# A helical minibinder against a Halobacillus copper-binding protein

A tyrosine near the C-terminal end of the target sets its aromatic ring among the aliphatic and charged side chains of a long, mostly helical site. The target is a four-helix bundle copper-binding protein from Halobacillus, and the sequence used may be one domain of it. The binder has 90 residues, forming two helices joined by an acidic loop.

Target sequence: MANKSKDILLKKSNLLKECGDAYRYAVEVISKDSPTAEVICRSSAEICQNCAEECVDLESASSSKDPTYDMCLEYASLCEELLNYVHVTDKVKIEKTM

Starting binder: DDDDEEIAEELKKNLKKRWSVLRRYQREIIDILKKHVDDDDDDDDDDDENKELKKNIKELEEMLDEQEETEDKIEKIIERVVERILKKLD

Computed backbone of the complex, before any changes:
């Protein structure tokens, strides 16, 4: 029973929940075709990146065996992919106008 | 021609791989948390950390259950994006 270990795991699981919630919210905003989709996707990516960085800070001697860090990074990358879907529409507009 | 369907399918294929990775990580994290919450506690004697871990495990399991719904929404987003590209090329 290591109180430090449980405390770190609790903080990491809360960070993961924040990442998942941010990602899900970005998906909702894009699915509704909201004009705020770009801002929300960018903000969600930043939230997930910050959560990944906090996982590193919590684990000070971090290694490749931290699935919470890996998952937060993956959520951040998925948020960036959502942002790409928003930008692809803009890119097509620019090419057509030119 | 099927170039536009290939674009949509390539995007979905890449995302399905990444969604599979997310599910794998999530199950791994849930297993780790469960190993730190032994069943030697019966309700009233749980300390605050055990109760919070049990709560977080439940929430992560709910996130895993909800992942398919989120994935379905993203596939619809992809179809809409491809459709918009097609309309602009007309």
């Amino acid at each position: 029973m290591a109180n430090k270990s449980k405390d770190i795991l609790l903080k990491k699981s809360n960070l993961l929940k924040e990442c998942g919630d941010a990602y899900r919210y970005a998906v909702e905003v894009i699915s509704k075709d909201s004009p705020t989709a770009e801002v929300i996707c960018r903000s969600s990516a930043e939230i997930c990146q910050n959560c990944a960085e906090e996982c590193v800070d919590l684990e000070s001697a971090s290694s490749s065996k931290d699935p919470t860090y890996d998952m937060c990074l993956e959520y951040a990358s998925l948020c960036e992919e959502l942002l790409n879907y928003v930008h692809v529409t803009d890119k097509v507009k620019i090419e057509k106008t030119m | 021609d099927d170039d536009d369907e290939e674009i949509a399918e390539e995007l979905k294929k890449n995302l399905k791989k990444r969604w599979s990775v997310l599910r794998r990580y999530q199950r791994e994290i849930i297993d780790i948390l469960k190993k730190h919450v032994d069943d030697d506690d019966d309700d009233d004697d749980d300390d605050d950390e055990n109760k919070e871990l049990k709560k977080n495990i439940k929430e992560l399991e709910e996130m895993l259950d909800e992942q398919e719904e989120t994935e379905d929404k993203i596939e619809k987003i992809i179809e809409r994006v491809v459709e918009r590209i097609l309309k602009k090329l007309d």

All structures and binding outcomes described here are computed predictions, not measurements. Each candidate applies one or more substitutions to the running best, which is initially the starting binder.

## Contacts along both binder helices

Carrying Leu33 to Gln, Glu69 to Ile and Lys73 to Pro, the binder forms a predicted interaction far weaker than that of the running best. Gln33 stays against target Leu9 and adds a hydrogen bond to target Ser13, but binder Ile32 loses Leu9. Pro73 gives up packing with target Val27 and a salt bridge to target Glu28, and proline may also distort the second helix. Position 69 has no lasting contact in either form. The loss cannot be assigned to one substitution.

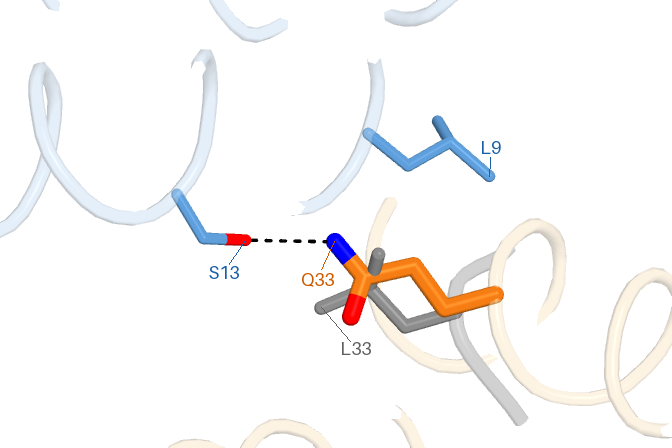
Binder Leu33 to Gln, with the old side chain in gray, the new one in orange and target Leu9 and Ser13 in blue. Each close-up shows one of several predicted models, with close polar atoms joined by dashes; some don't hold up in repeat predictions, and the text doesn't count them.

Our calculations indicate that Leu11 to Ile, Arg80 to Lys and Lys88 to Trp are together about neutral toward complex formation, so the starting binder stays. Lys80 loses arginine's salt bridge to target Asp33 and its hydrogen bonds to the target backbone at Ile30 and Ser31. Trp88 remains against target Val92, and Ile11 only grazes target Tyr85. The arginine's contacts seem dispensable here, unless the other changes compensate.

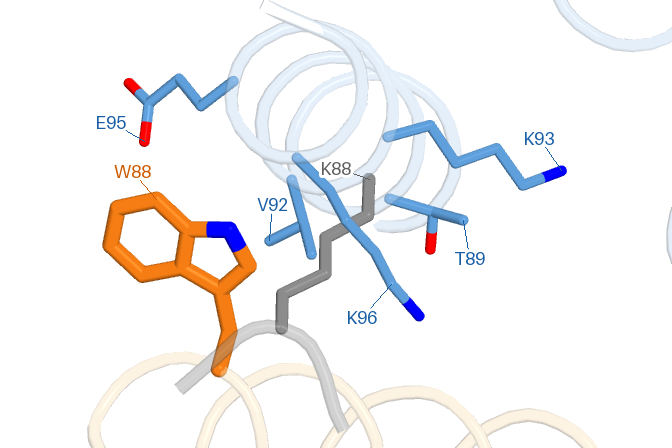
Binder Lys88 to Trp, with target Thr89, Val92, Lys93 and Glu95.

With Lys88 to Leu alone, the modelled complex appears about as stable as the running best. Leucine keeps the contact with target Val92 while losing a hydrogen bond to the backbone of target Thr89. It also removes a positive charge near target Lys93, so cost and benefit may cancel.

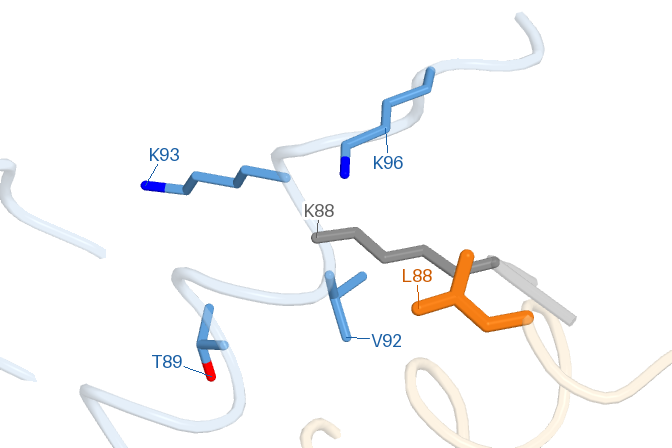
Binder Lys88 to Leu, with target Thr89, Val92 and Lys93.

The candidate carrying Arg18 to Lys has a predicted interaction that roughly matches the running best. Lysine retains the hydrogen bond to target Ser77 and the packing against target Leu78, but loses the salt bridge to target Glu74. New contacts from binder Trp19 and Val21 may make up the difference.

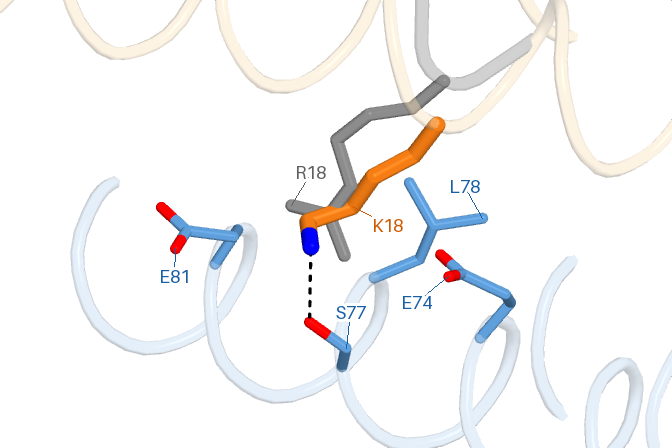
Binder Arg18 to Lys, with target Glu74, Ser77, Leu78 and Glu81.

Glu59 to His is calculated to be about neutral toward complex formation. Both side chains lie against target Lys17, which suggests that a negative charge is not essential at this binder position. The starting binder remains the running best.

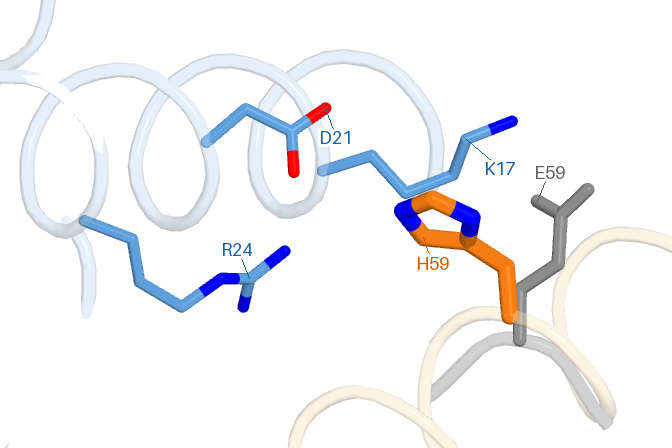
Binder Glu59 to His, with target Lys17, Asp21 and Arg24.

## Beside target Tyr85 and Val92

Carrying Ile78 to Val, the modelled complex appears more stable than the running best. Both residues pack against the ring of target Tyr85, and binder Trp19 gains a hydrogen bond to target Tyr23. Valine is one carbon smaller and may let the helices settle more comfortably. The contacts do not fully explain the gain, since the same Trp19 bond also arises in neutral candidates. Val78 is carried forward.

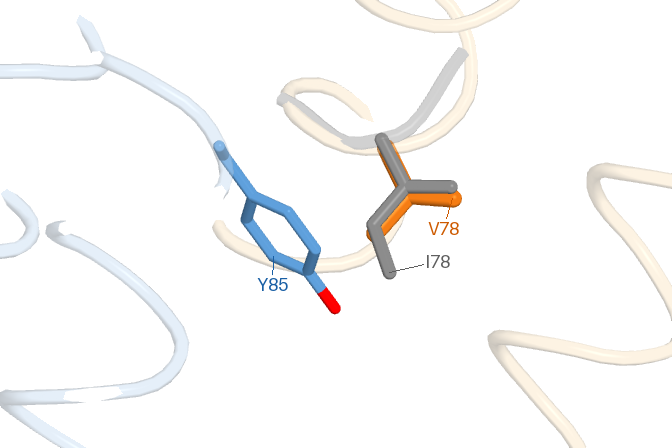
Binder Ile78 to Val, with target Tyr85.

With Asp1 to Ser, Ile74 to Ala and Lys88 to Met, the binder forms a predicted interaction stronger than that of the running best. Ala74 keeps contact with target Val27 but no longer reaches target Tyr23. Met88 extends the packing from target Val92 to Glu95, while position 1 has no lasting contact before or after. Binder Arg18 also gains a salt bridge to target Glu81. A flexible, uncharged side chain at 88 and less bulk at 74 are both plausible contributors, but neither is isolated. All three substitutions join Val78 in the running best.

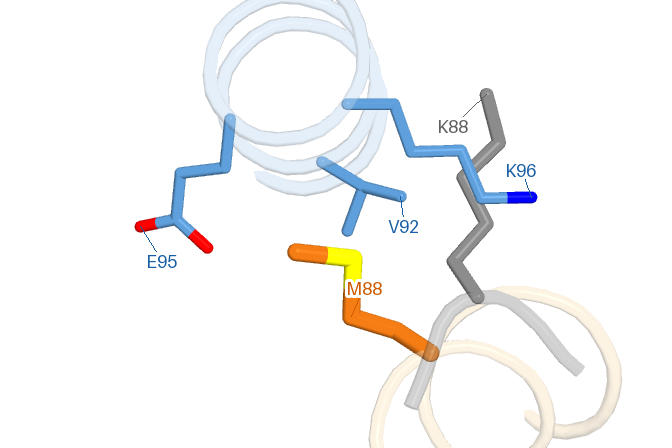
Binder Lys88 to Met, with target Val92, Glu95 and Lys96.

## From target Leu9 to Ser31

Our calculations indicate that Ile7 to Gln, Tyr25 to Met and Ile77 to Thr together disfavor complex formation. Binder Ile77 covers target Val27, Ile30 and Ser31, whereas threonine leaves the two nonpolar residues, touches target Asp33 and hydrogen-bonds to the Ser31 backbone. Met25 keeps target Met71 but trades target Pro67 for Glu74, and Gln7 only brushes target Val88. Reduced nonpolar packing may contribute, although no single substitution can be blamed.

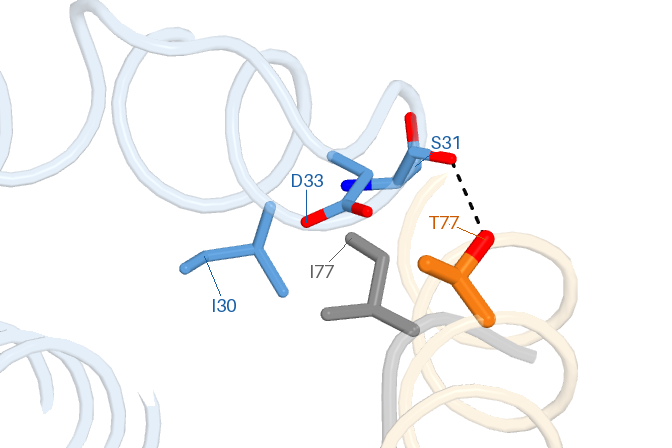
Binder Ile77 to Thr, with the old binder laid onto the new pose beside target Ile30, Ser31 and Asp33.

Carrying Leu33 to Lys, the modelled complex appears less stable than the running best. Leucine's packing against target Leu9 gives way to hydrogen bonds with that residue's backbone and with target Ser13. Binder Ile32 also loses Leu9, and binder Ile29 loses target Leu16, as in the Gln33 candidate. The new polar bonds apparently do not repay the disruption of this hydrophobic cluster.

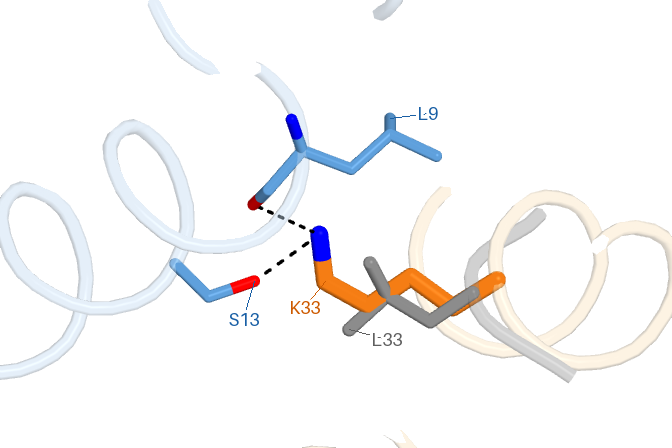
Binder Leu33 to Lys, with target Leu9 and Ser13.

## The surface spanning target Val27, Asp33 and Tyr85

With Thr70 to Ala, Ile77 to Thr and Val81 to Glu, the predicted interaction is far weaker than that of the running best. Ala70 loses threonine's packing against target Tyr23, Arg24 and Val27, and Thr77 retains only target Ser31. Glu81 scarcely reaches target Tyr85, on which valine rests. Packing thins along several turns of the second helix at once, which may account for the size of the loss.

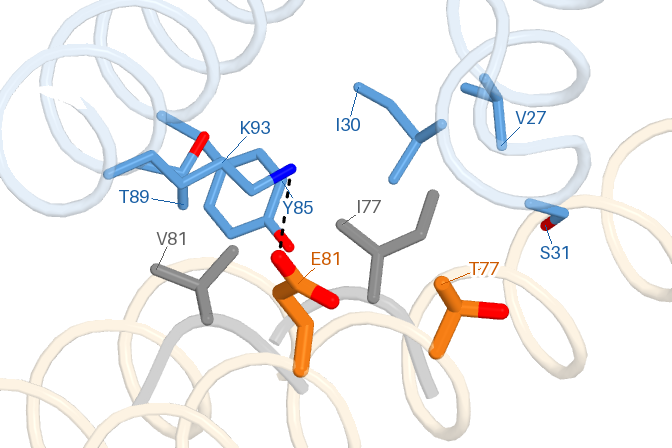
Binder Ile77 to Thr and Val81 to Glu, with target Val27, Ile30, Ser31 and Tyr85.

Asp46 to Glu, Gln67 to Leu and Val81 to Glu are calculated to disfavor complex formation strongly. Binder position 46 has no lasting contact and position 67 only skims target Tyr75, both before and after. Glu81 still meets target Tyr85 but brings a negative charge close to target Asp33. Repulsion is a plausible cost, and binder Trp19 also loses its hydrogen bond to target Tyr23.

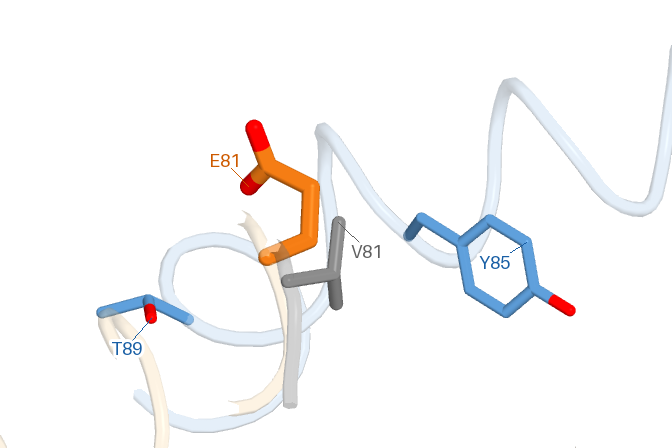
Binder Val81 to Glu, with target Tyr85 and Thr89.

Carrying Ala74 to Ser, Val78 to Glu and Arg80 to Lys, the modelled complex appears far less stable than the running best. Ser74 exchanges packing against target Val27 for a hydrogen bond to target Tyr23, and Glu78 nearly loses target Tyr85. Lys80 gives up the bonds to the target backbone and the salt bridge to target Asp33. Because Lys80 is tolerated in an earlier combination, the polar replacements at 74 and 78 are the likelier causes.

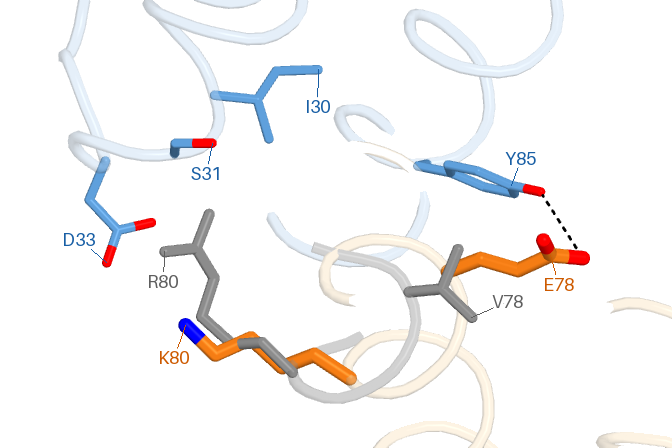
Binder Arg80 to Lys and Val78 to Glu, with target Ile30, Ser31, Asp33 and Tyr85.

With Val81 to Glu alone, the binder forms a predicted interaction weaker than that of the running best. Glutamate lies against target Tyr85 and near target Asp33, where charge repulsion and partial loss of hydration would both be costly. The decline is smaller than in either combination containing Glu81, suggesting that the accompanying substitutions add penalties there.

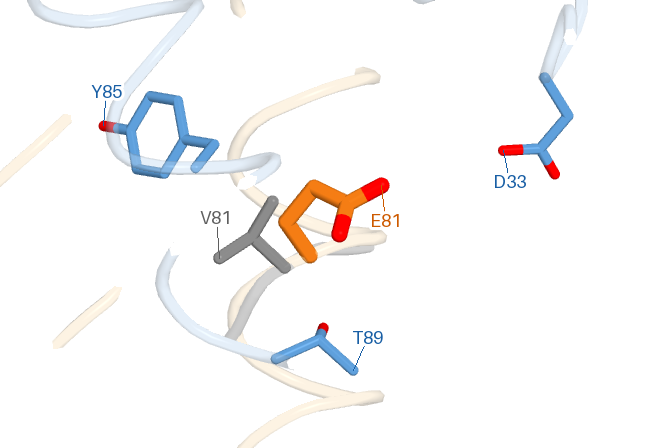
Binder Val81 to Glu, with target Asp33, Tyr85 and Thr89.

Our calculations indicate that Trp19 to Ile, Ile77 to Thr and Val78 to Met are together about neutral toward complex formation. Ile19 cannot make tryptophan's hydrogen bond to target Tyr23, Thr77 keeps only target Ile30, and Met78 preserves nonpolar contact with target Tyr85. Threonine at 77 is therefore tolerated in at least one setting, and the Trp19 bond does not seem essential. The running best is unchanged.

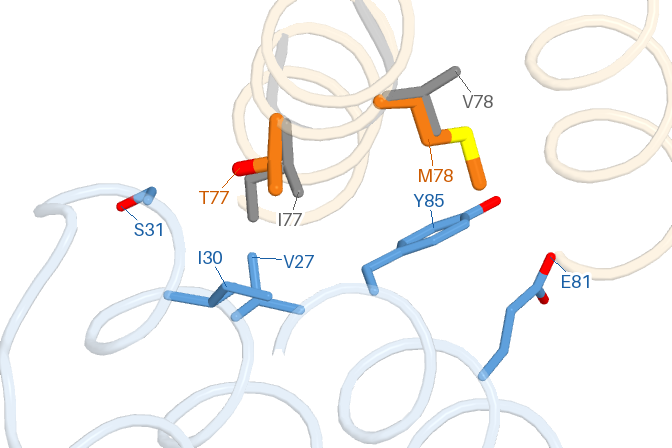
Binder Ile77 to Thr and Val78 to Met, with target Val27, Ile30, Ser31 and Tyr85.

## From target Tyr85 to Glu95

Carrying Leu11 to Ile, the modelled complex appears about as stable as the running best. Leucine has no persistent target contact, and its isomer only grazes target Tyr85, as expected of a position at the margin of the interface.

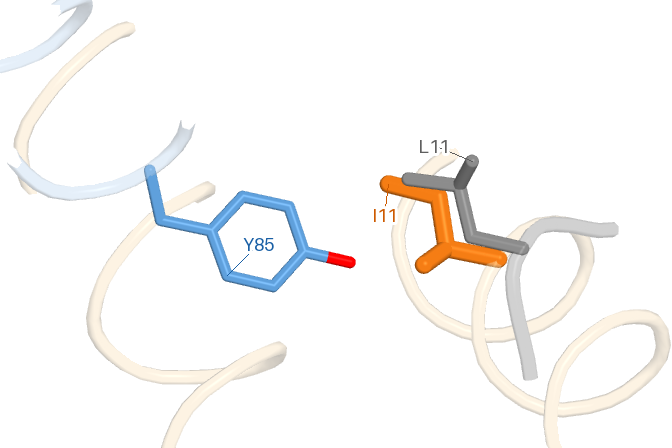
Binder Leu11 to Ile, with target Tyr85.

The candidate with Asn50 to His, Ile85 to Trp and Met88 to Phe has a predicted interaction that roughly matches the running best, and it is not carried forward. Binder position 50 still only brushes target Lys6. Trp85 meets target Val88, and Phe88 meets target Val92 and Glu95, just as their predecessors do. This end of the site seems to accommodate aromatic bulk without rewarding it.

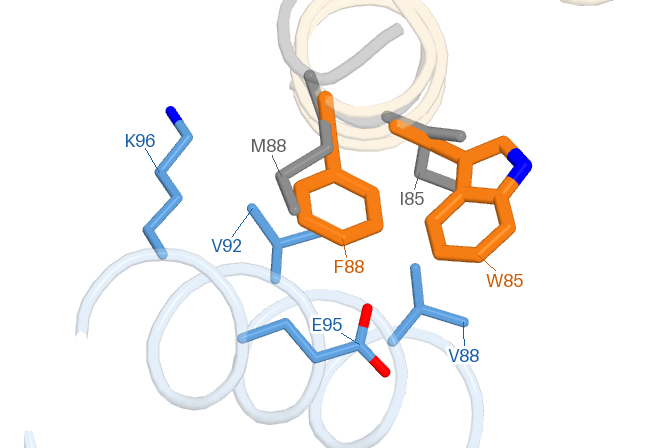
Binder Met88 to Phe and Ile85 to Trp, with target Val88, Val92 and Glu95.

## Around target Leu9, Pro67 and Met71

Leu11 to Asn, Gln26 to Leu and Leu33 to Phe are calculated to disfavor complex formation. Asn11 makes no lasting contact, and Leu26 lies against target Met71 as glutamine does. Phe33 keeps target Leu9 and spreads onto target Lys12 and Ser13, but binder Ile32 loses Leu9, as it does with Gln33 and Lys33. The ring may crowd its neighbor, although the other substitutions could also be responsible.

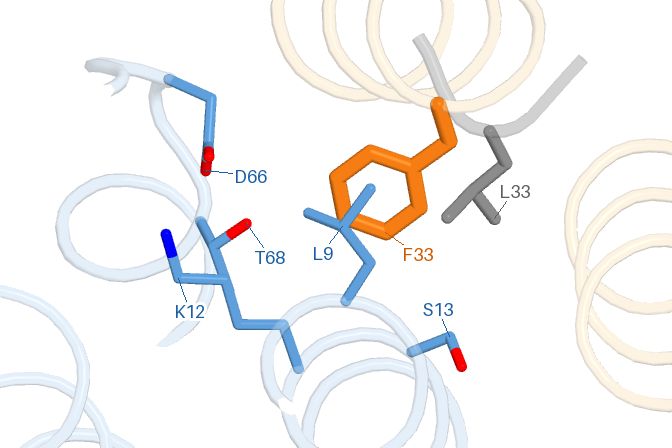
Binder Leu33 to Phe, with target Leu9, Lys12 and Ser13.

Carrying Ile29 to Phe, the modelled complex appears about as stable as the running best, so isoleucine stays. The ring retains target Leu16, Pro67 and Thr68 and also reaches target Leu9, Lys12, Ser13 and Asp66. The contacts do not explain why this wider footprint brings no gain.

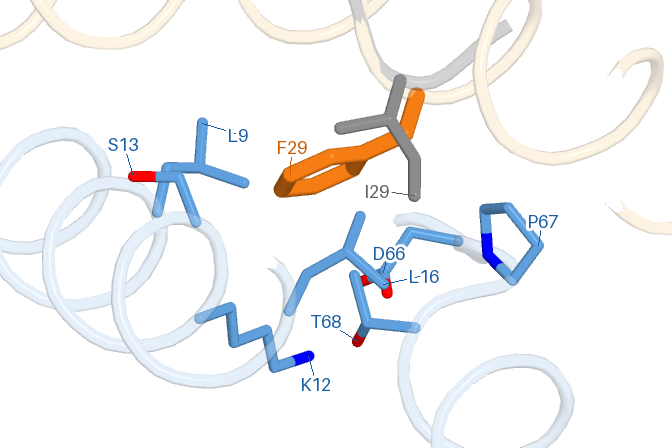
Binder Ile29 to Phe, with target Leu9, Lys12, Ser13, Leu16, Asp66, Pro67 and Thr68.

With Tyr25 to Trp, the binder forms a predicted interaction comparable to that of the running best, which is retained. Tryptophan keeps the packing against target Pro67 and Met71 and adds target Asp70. Either aromatic side chain seems to cover this patch adequately.

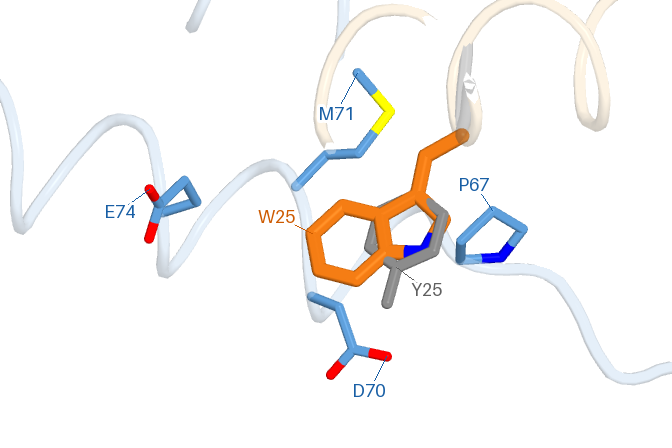
Binder Tyr25 to Trp, with target Pro67, Asp70, Met71 and Glu74.

## The interface as a whole

The best design overall carries Asp1 to Ser, Ile74 to Ala, Ile78 to Val and Lys88 to Met. It is predicted to bind better than the starting binder, and its interface is modelled with confidence.

Final binder: SDDDEEIAEELKKNLKKRWSVLRRYQREIIDILKKHVDDDDDDDDDDDENKELKKNIKELEEMLDEQEETEDKAEKIVERVVERILKMLD

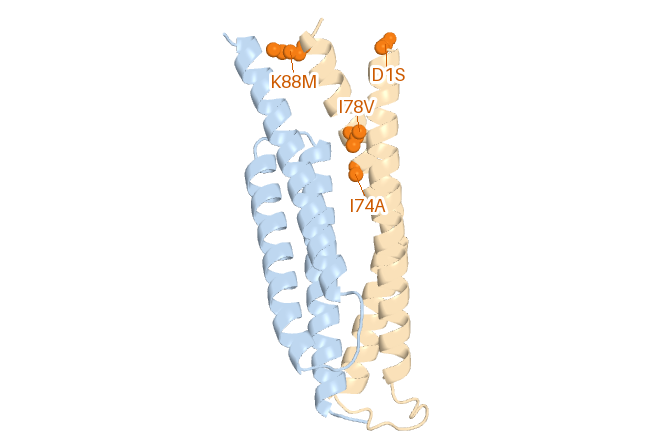
The final complex, with the target in pale blue, the binder in pale orange and side chains that differ from the start as orange spheres.

The predictions favor nonpolar packing along both binder helices. On the first, Ile29, Ile32 and Leu33 cover target Leu9 and Leu16, while Leu22 and Tyr25 meet target Met71. Leucine is the preferred residue at 33 among those tried: lysine fares worse alone, as do the combinations containing glutamine or phenylalanine. Positions 25 and 29 accept larger aromatic side chains without benefit.

On the second helix, Thr70, Ala74 and Ile77 line target Val27, and Val78 and Val81 rest against target Tyr85. The predictions favor compact nonpolar side chains beside this tyrosine, with valine preferred to isoleucine at 78, although methionine is tolerated there in combination. Position 88 accepts several hydrophobic residues against target Val92. Binder Arg18 and Arg80 supply salt bridges, but lysine can stand in at each in at least one setting.

The clearest changes to avoid are lysine at 33 and glutamate at 81, near target Asp33. Proline at 73, serine at 74 and glutamate at 78 are also suspect, though each is tested only alongside other substitutions. Across the site, the predictions favor preserving hydrophobic contacts over exchanging them for new hydrogen bonds.